Side-chain changes in a minibinder against a tetratricopeptide repeat protein

The target was a tetratricopeptide repeat-containing protein from Cyanophyceae.

Target sequence: DAEPLYIQALEMTKRLLGDEHPSVATSLNNLAALYDSQGRYSEAEPLYIQALTMRKHFLGDEHPSVATSLNNLAELYRSQGRYSDAEPLYIQSLDMIKRLLGDKHPAVATCLNNLALLYDSQGRYSEAEPLYIQALTM

Starting binder sequence: SEERRRELLEAFRKARRAFREGKPEAAFIIALIVALAGGPDLARRLSDVITKFFEARSRGEDTSYYTEKLEELFDELEEALEQ

Folding the sequences together gives this model.
């Protein structure tokens, strides 16, 4: 269902001077997520990449929203079985959240769970288990 | 629909004008438009060049090569929107 994103694109054009980058990045992510949920991975990937690129441009390389975009792209790759493409992005997101928010911040638990799922998906249970346990005990 | 395609074409042209007028971030609006109307191949190719443009810009490198490539892809998108 692309209608809301279509209307949003028209509104974004009118607001270009206002630097409405969070709204545009969110729209790119939402459309990517829709395509991802439909199994349209080749259509989702460029949108997630553009959301990431946009967030780095407006917010800098070290920002929680950039970490979110890294995670979203990693999830796309994991859902396709592209584990070697996903792993570095999950690790980058985790490391970034730790640097920005601290090792014990609840968002770190989310990152740990996501990385554990990546290893779990590959049958790497000895690597997944301690991450799951750490996330659960946080 | 023809109406939605016309509206996307208008939005594209406005964003393209903004890009040429020194607001390269308008390329992100064009990325959304191509995803809605341009097909996956064009969307992928445009995404690649946009990313390289902003990477070069962040490093202080010359972006004119990527601007030229973007304008070629923008022509392709405009043709697709016009049918």

All structures and effects on binding described here were computed, not measured, and may be mistaken.

The first variant combined I29M and R44W and scored below the starting design. In the binder's second helix, Ile29 had rested against the target's Met12, Leu16 and Val24, while Arg44, in the third helix, only grazed target Pro46. The variant could not be placed reliably on the target. Flexible methionine may have suited that nonpolar patch less well than branched isoleucine, though the bulky tryptophan could also have been responsible.

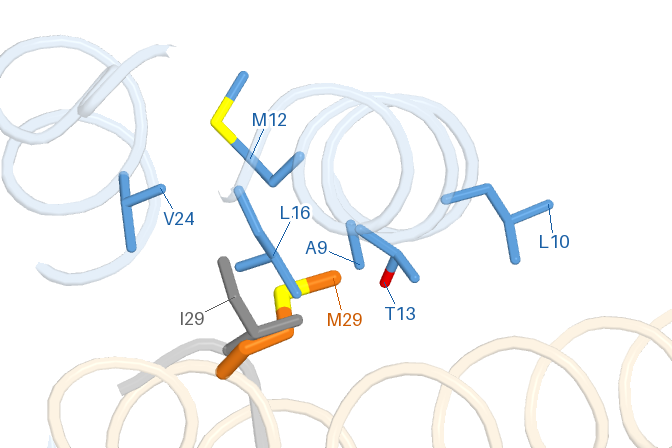
I29M overlaid on the earlier pose, with the old side chain in gray, the new one in orange and target residues, including Met12, Leu16 and Val24, in blue. The close-ups each come from a single predicted structure, whose polar contacts are dashed; the text follows the consensus of the predictions, so the two can differ.

With L36Y and F54L, the modelled interface deteriorated. Binder Leu36, in the second helix, had lain against target Tyr6 and Leu31, and binder Phe54, in the third, against target Thr53 and His57. No dependable pose emerged, so crowding by the larger tyrosine and loss of the phenylalanine ring both remained possible causes.

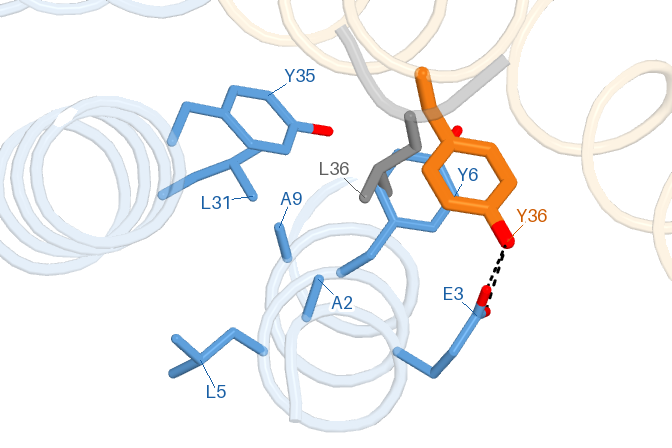
L36Y near target Tyr6, Ala9, Leu31 and Tyr35.

K14E scored about level with the starting design and was not kept. Lys14, in the binder's first helix, had only brushed the target's own Lys14. A glutamate might in principle attract that lysine, but the variant's placement was uncertain, and reversing the charge brought no evident benefit.

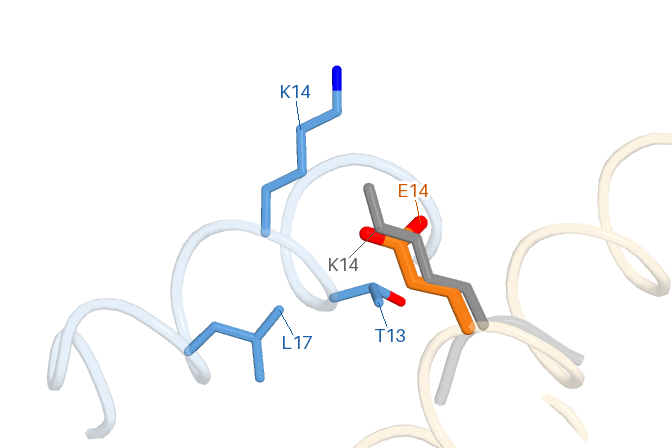
K14E on the binder, with target Thr13, Lys14 and Leu17.

The pair E25D and A43G was expected to hurt. Glu25, in the binder's second helix, had formed a hydrogen bond to target His57 and packed against both that residue and Phe58; binder Ala43, in the third helix, lightly touched target Pro46. Aspartate has a shorter reach than glutamate, and glycine tends to loosen a helix. Either could have mattered, and there was no trustworthy pose to inspect.

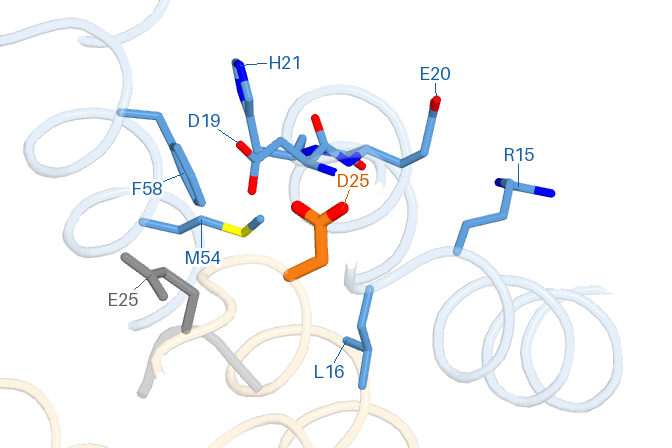
E25D superimposed on the earlier pose, with target residues including His21, Met54 and Phe58.

A variant carrying A11Q and L36V scored below the starting design. Binder Ala11, in the first helix, had made only marginal contact with target Thr13, whereas binder Leu36 reached target Tyr6 and Leu31. The new contacts were uncertain. Valine may have been too short to fill the leucine's place, or glutamine too large for the alanine's.

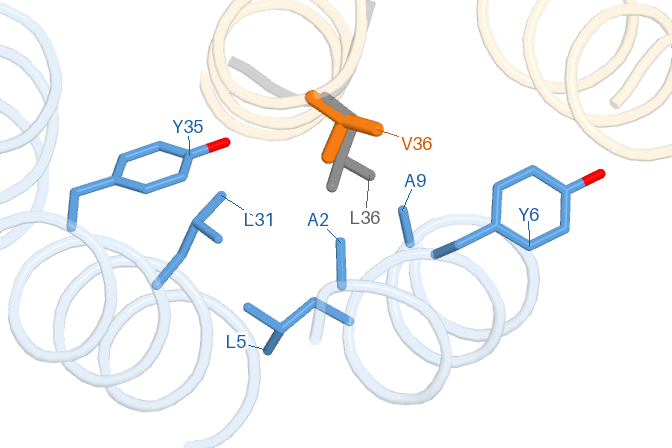
L36V overlaid on the earlier pose, near target Tyr6, Ala9 and Leu31.

The modelled interface deteriorated with the single change A31R. Ala31, in the binder's second helix, had sat just within reach of target Leu28, Leu47 and Gln50. Although the variant had no settled pose, a reasonable inference was that this partly nonpolar site had little room for a long, charged side chain.

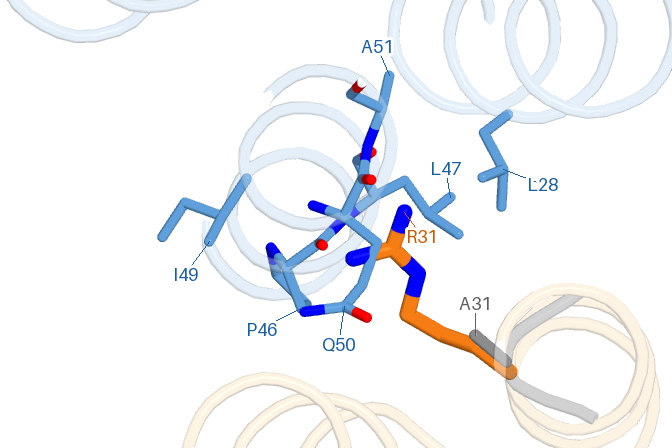
A31R set onto the earlier pose, among target Leu28, Leu47 and Gln50.

Together, L32I and S47E were expected to hurt, and the starting design remained the best so far. Binder Leu32, in the second helix, had packed against target Ala9 and Leu28. Binder Ser47, in the third, had fitted against target Pro46 and Gln50, hydrogen bonding to the proline's backbone and to the glutamine. The variant could not be positioned with confidence; altered branching at 32 or added length and charge at 47 might have spoiled these close fits.

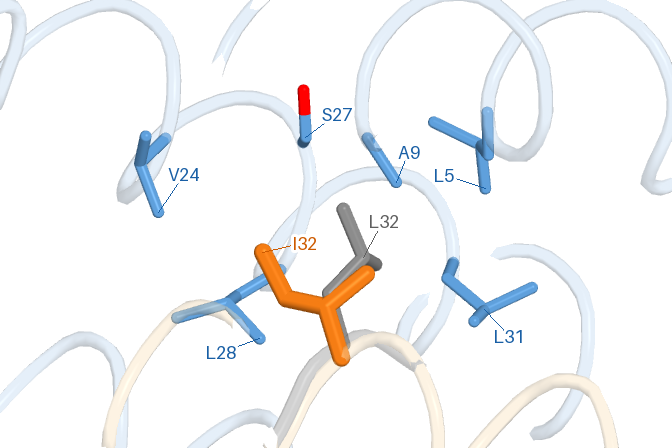
L32I superimposed on the earlier pose, with target Ala9, Ser27 and Leu28.

I50T scored above the starting design and became the best design so far. Ile50, in the binder's third helix, had simply packed against target Gln50. Threonine kept that packing and added a hydrogen bond, which suggested that a small hydroxyl-bearing side chain suited the glutamine's amide better than a hydrocarbon did. Its neighbors adjusted as well: binder Ser47 and Thr51 lost their hydrogen bonds to target Gln50, and Ser47 gained contact with target Ile49.

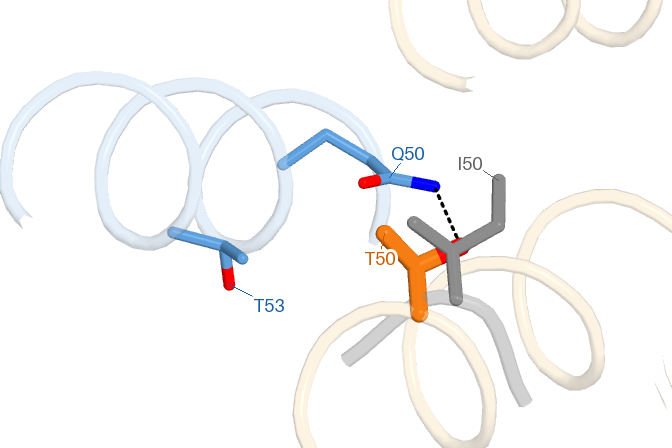
I50T beside target Gln50 and Thr53.

Adding R4Q and A35V gave a variant that scored far below the Thr50 design. Arg4, in the binder's first helix, had formed a salt bridge with target Glu3 and leaned on Tyr6. Binder Ala35, in the second helix, had made a backbone hydrogen bond to target Tyr35 and packed against Leu47. Glutamine cannot supply the charge, and valine is bulkier and less suited to a helix than alanine, but the two effects were not separated and no reliable pose was found.

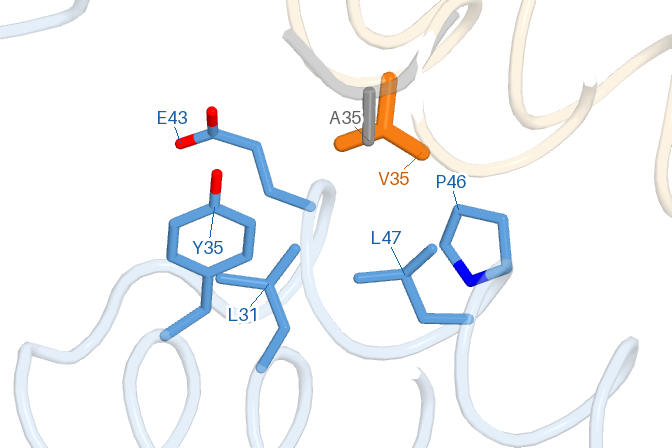
A35V with target Leu31, Tyr35 and Leu47.

P40L was expected to hurt and was set aside. Pro40, at the start of the binder's third helix, had rested on target Glu43, and the leucine met target Ser42 instead. Proline often suits the first turn of a helix, so the change may have cost both a useful contact and some local rigidity.

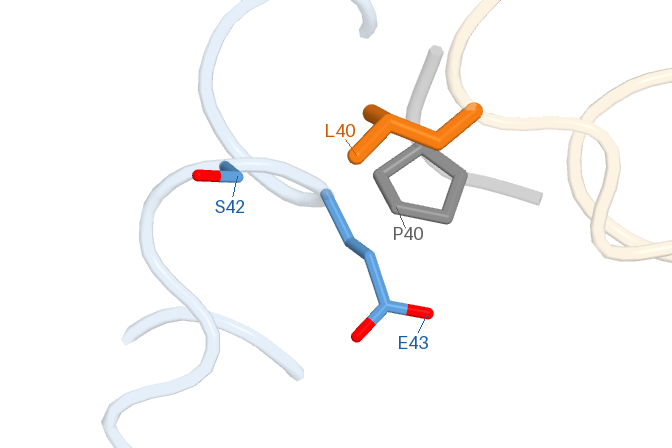
P40L beside target Ser42 and Glu43.

With A11K and A31L, the modelled interface deteriorated sharply. In the best design so far, binder Ala11 skimmed target Leu10 and Thr13, and binder Ala31 sat against target Gln50. The enlarged side chains yielded no credible pose. Crowding at 31 would agree with the earlier arginine result, although the lysine at 11 may have contributed.

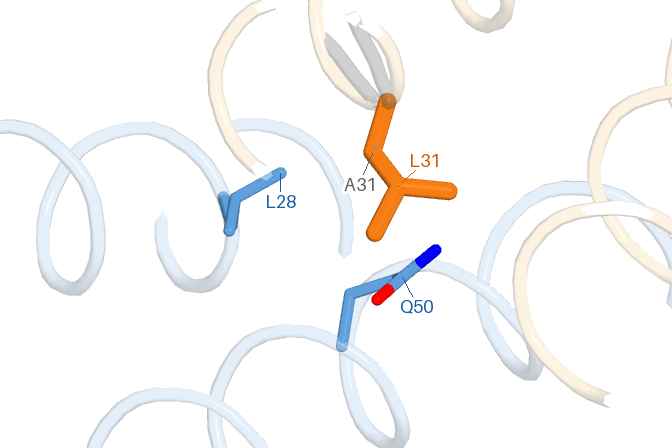
A31L overlaid on the earlier pose, with target Leu28 and Gln50.

A43M alone scored far below the best design so far. Binder Ala43 had packed directly against target Pro46, and the methionine variant could not be placed with any certainty. Where a methyl group already meets the target, a much longer side chain probably holds the surfaces apart.

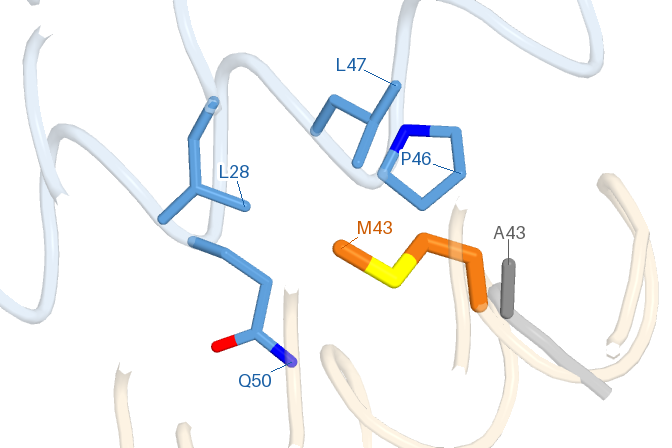
A43M set onto the earlier pose, near target Pro46, Leu47 and Gln50.

S47D was expected to hurt badly. Binder Ser47 had nestled among target Pro46, Ile49 and Gln50, none of which offers a positive charge. The aspartate's contacts could not be established, but the cost of burying a larger, charged group would explain this result and also fit the earlier variant with glutamate here.

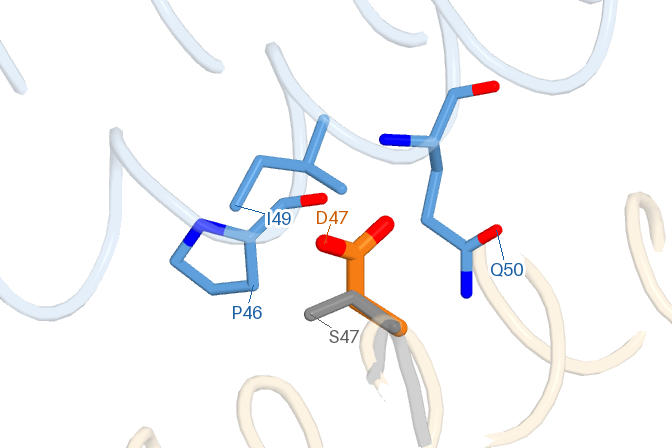
S47D superimposed on the earlier pose, with target Pro46, Ile49 and Gln50.

The combination of L8E and K14P scored far below the best design so far. In the binder's first helix, Leu8 had packed against target Tyr6, and Lys14 against target Thr13. No convincing pose remained. Glutamate replaced a nonpolar contact with a charge, and proline within a helix interrupts backbone hydrogen bonding, so either change could have done the damage.

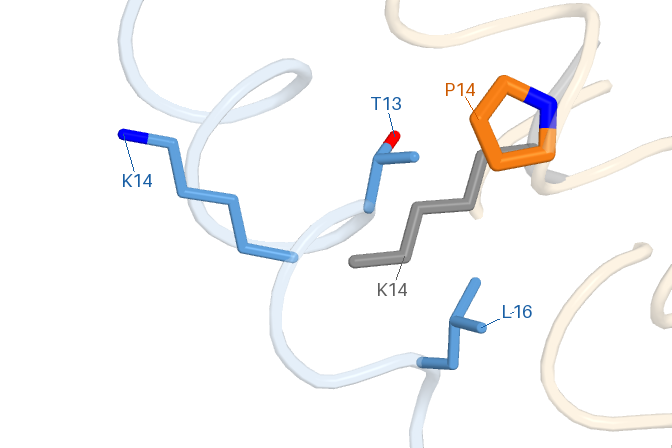
K14P on the binder, overlaid on the earlier pose with target Thr13, Lys14 and Leu16.

A31N with L46I made the modelled interface deteriorate greatly. Binder Ala31 had lain against target Gln50, which binder Leu46, in the third helix, scarcely reached. The new arrangement was uncertain, and the isoleucine's share was unknown. Still, variants with charged, nonpolar and neutral polar replacements for Ala31 had all fallen behind, pointing to size as the likely common problem.

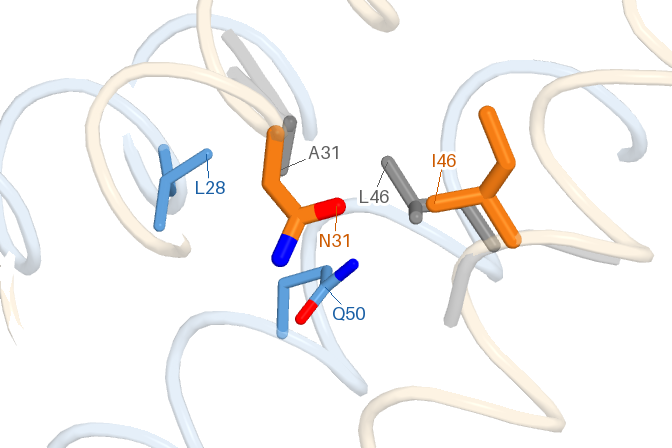
A31N and L46I set onto the earlier pose, with target Leu28 and Gln50.

With G39A and A43S, the modelled interface improved, and both changes were carried forward. Binder position 39, in the loop before the third helix, made no lasting target contact as either glycine or alanine. At binder position 43, alanine's packing against target Pro46 gave way to serine's light touch on Pro46 and Leu47. These contacts did not explain the gain. Alanine may have stiffened the loop, while serine was presumably small enough to fit where methionine had not.

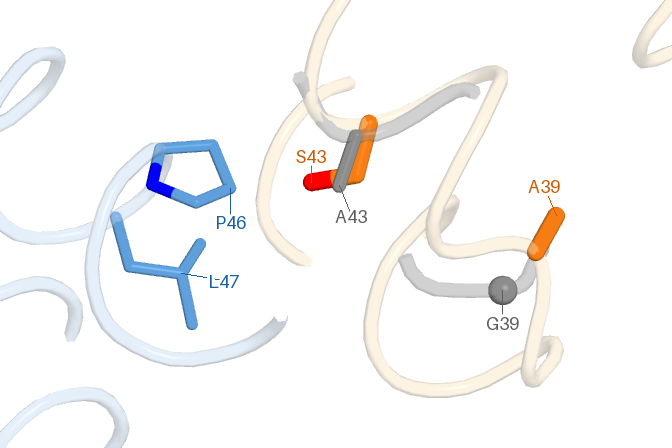
A43S and G39A, with target Pro46 and Leu47.

The variant with K14R and R57Y scored above that design and replaced it as the best so far. Binder Lys14 had only grazed target Thr13, whereas the arginine formed a hydrogen bond to the backbone of target Lys14. In the binder's third helix, Tyr57 packed against target His57, which Arg57 had hardly reached. Elsewhere, binder Ile29 shifted from target Leu16 to Leu17, and binder Lys23 lost its contact with Leu17. The new hydrogen bond, the aromatic packing or both could have supplied the benefit.

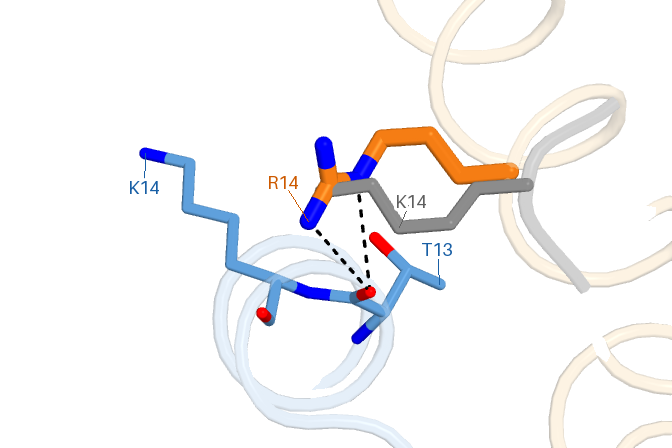
K14R on the binder, beside target Thr13 and Lys14.

R16Q paired with R59K scored far below the best design so far, and the variant was dropped. Neither Arg16, in the binder's first helix, nor Arg59, in its third, had maintained contact with the target. The variant had no reliable pose, and the contacts offered no explanation for so large a loss.

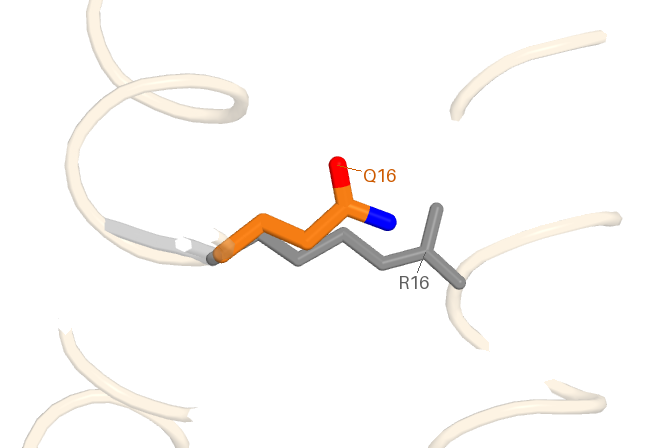
R16Q overlaid on the earlier pose, with no target residue close enough to be drawn.

R16Q paired with A80L was expected to help, and both changes were kept. Binder positions 16 and 80, the latter in the fourth helix, had no persistent target contact before or after, so any benefit was presumably indirect, perhaps through the binder's own fold. Since R16Q appeared in both a losing and a winning variant, its partner evidently mattered, and its own effect remained unknown.

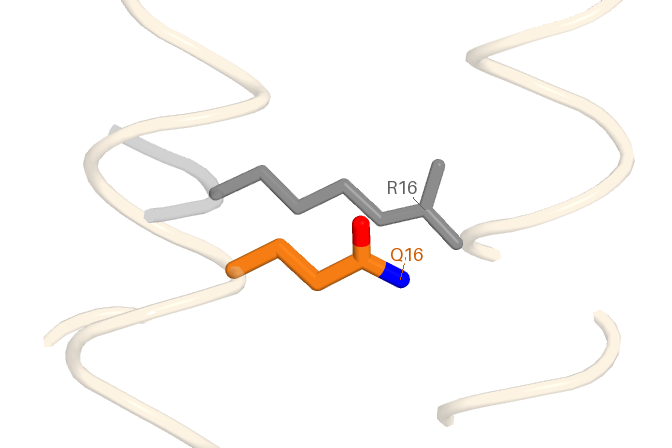
R16Q, with no target residue near enough to appear.

The best design overall carried K14R, R16Q, G39A, A43S, I50T, R57Y and A80L. It scored far above the starting design, and its interface was predicted with confidence.

Final binder sequence: SEERRRELLEAFRRAQRAFREGKPEAAFIIALIVALAGAPDLSRRLSDVTTKFFEAYSRGEDTSYYTEKLEELFDELEELLEQ

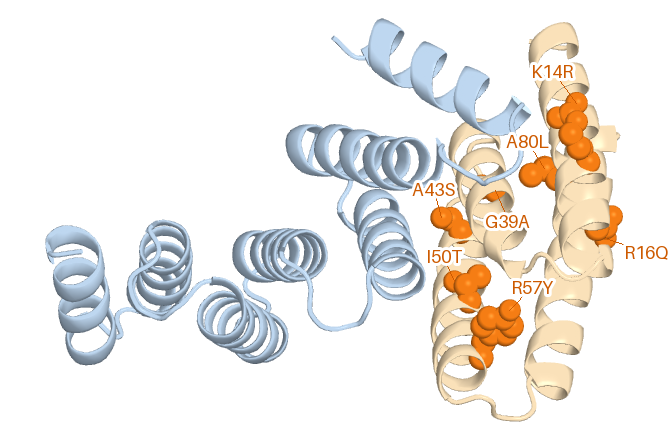
The final complex, with the target in pale blue, the binder in pale orange and side chains that differ from the start as orange spheres.

For this target, the predictions favored a nonpolar face on the binder's second helix. In the final model, Phe28 lay against target Thr53 and Met54, Ile29 against target Thr13 and Leu17, Leu32 against target Ser27 and Leu28, and Leu36 against target Tyr6, Ala9 and Leu10. Binder Glu25, Phe54 and Tyr57 met target His57 with a hydrogen bond and aromatic packing. From the first helix, Arg4 and Leu8 covered target Tyr6 and Leu10, while binder Glu7 and Arg14 engaged target Lys14 through a salt bridge and a hydrogen bond to its backbone. Support for these residues came from contacts and paired changes, so their individual worth was less certain.

Single changes gave clearer guidance along the target surface from Glu43 to Gln50. There the predictions favored compact binder side chains: alanine at 31, proline at 40, a small residue such as alanine or serine at 43, serine at 47, and a threonine at 50 able to hydrogen bond to target Gln50. They disfavored bulk at binder positions 31 and 43, leucine at 40 and negative charge at 47. More tentatively, they argued against reshaping the second helix's nonpolar side chains or interrupting the first helix with proline.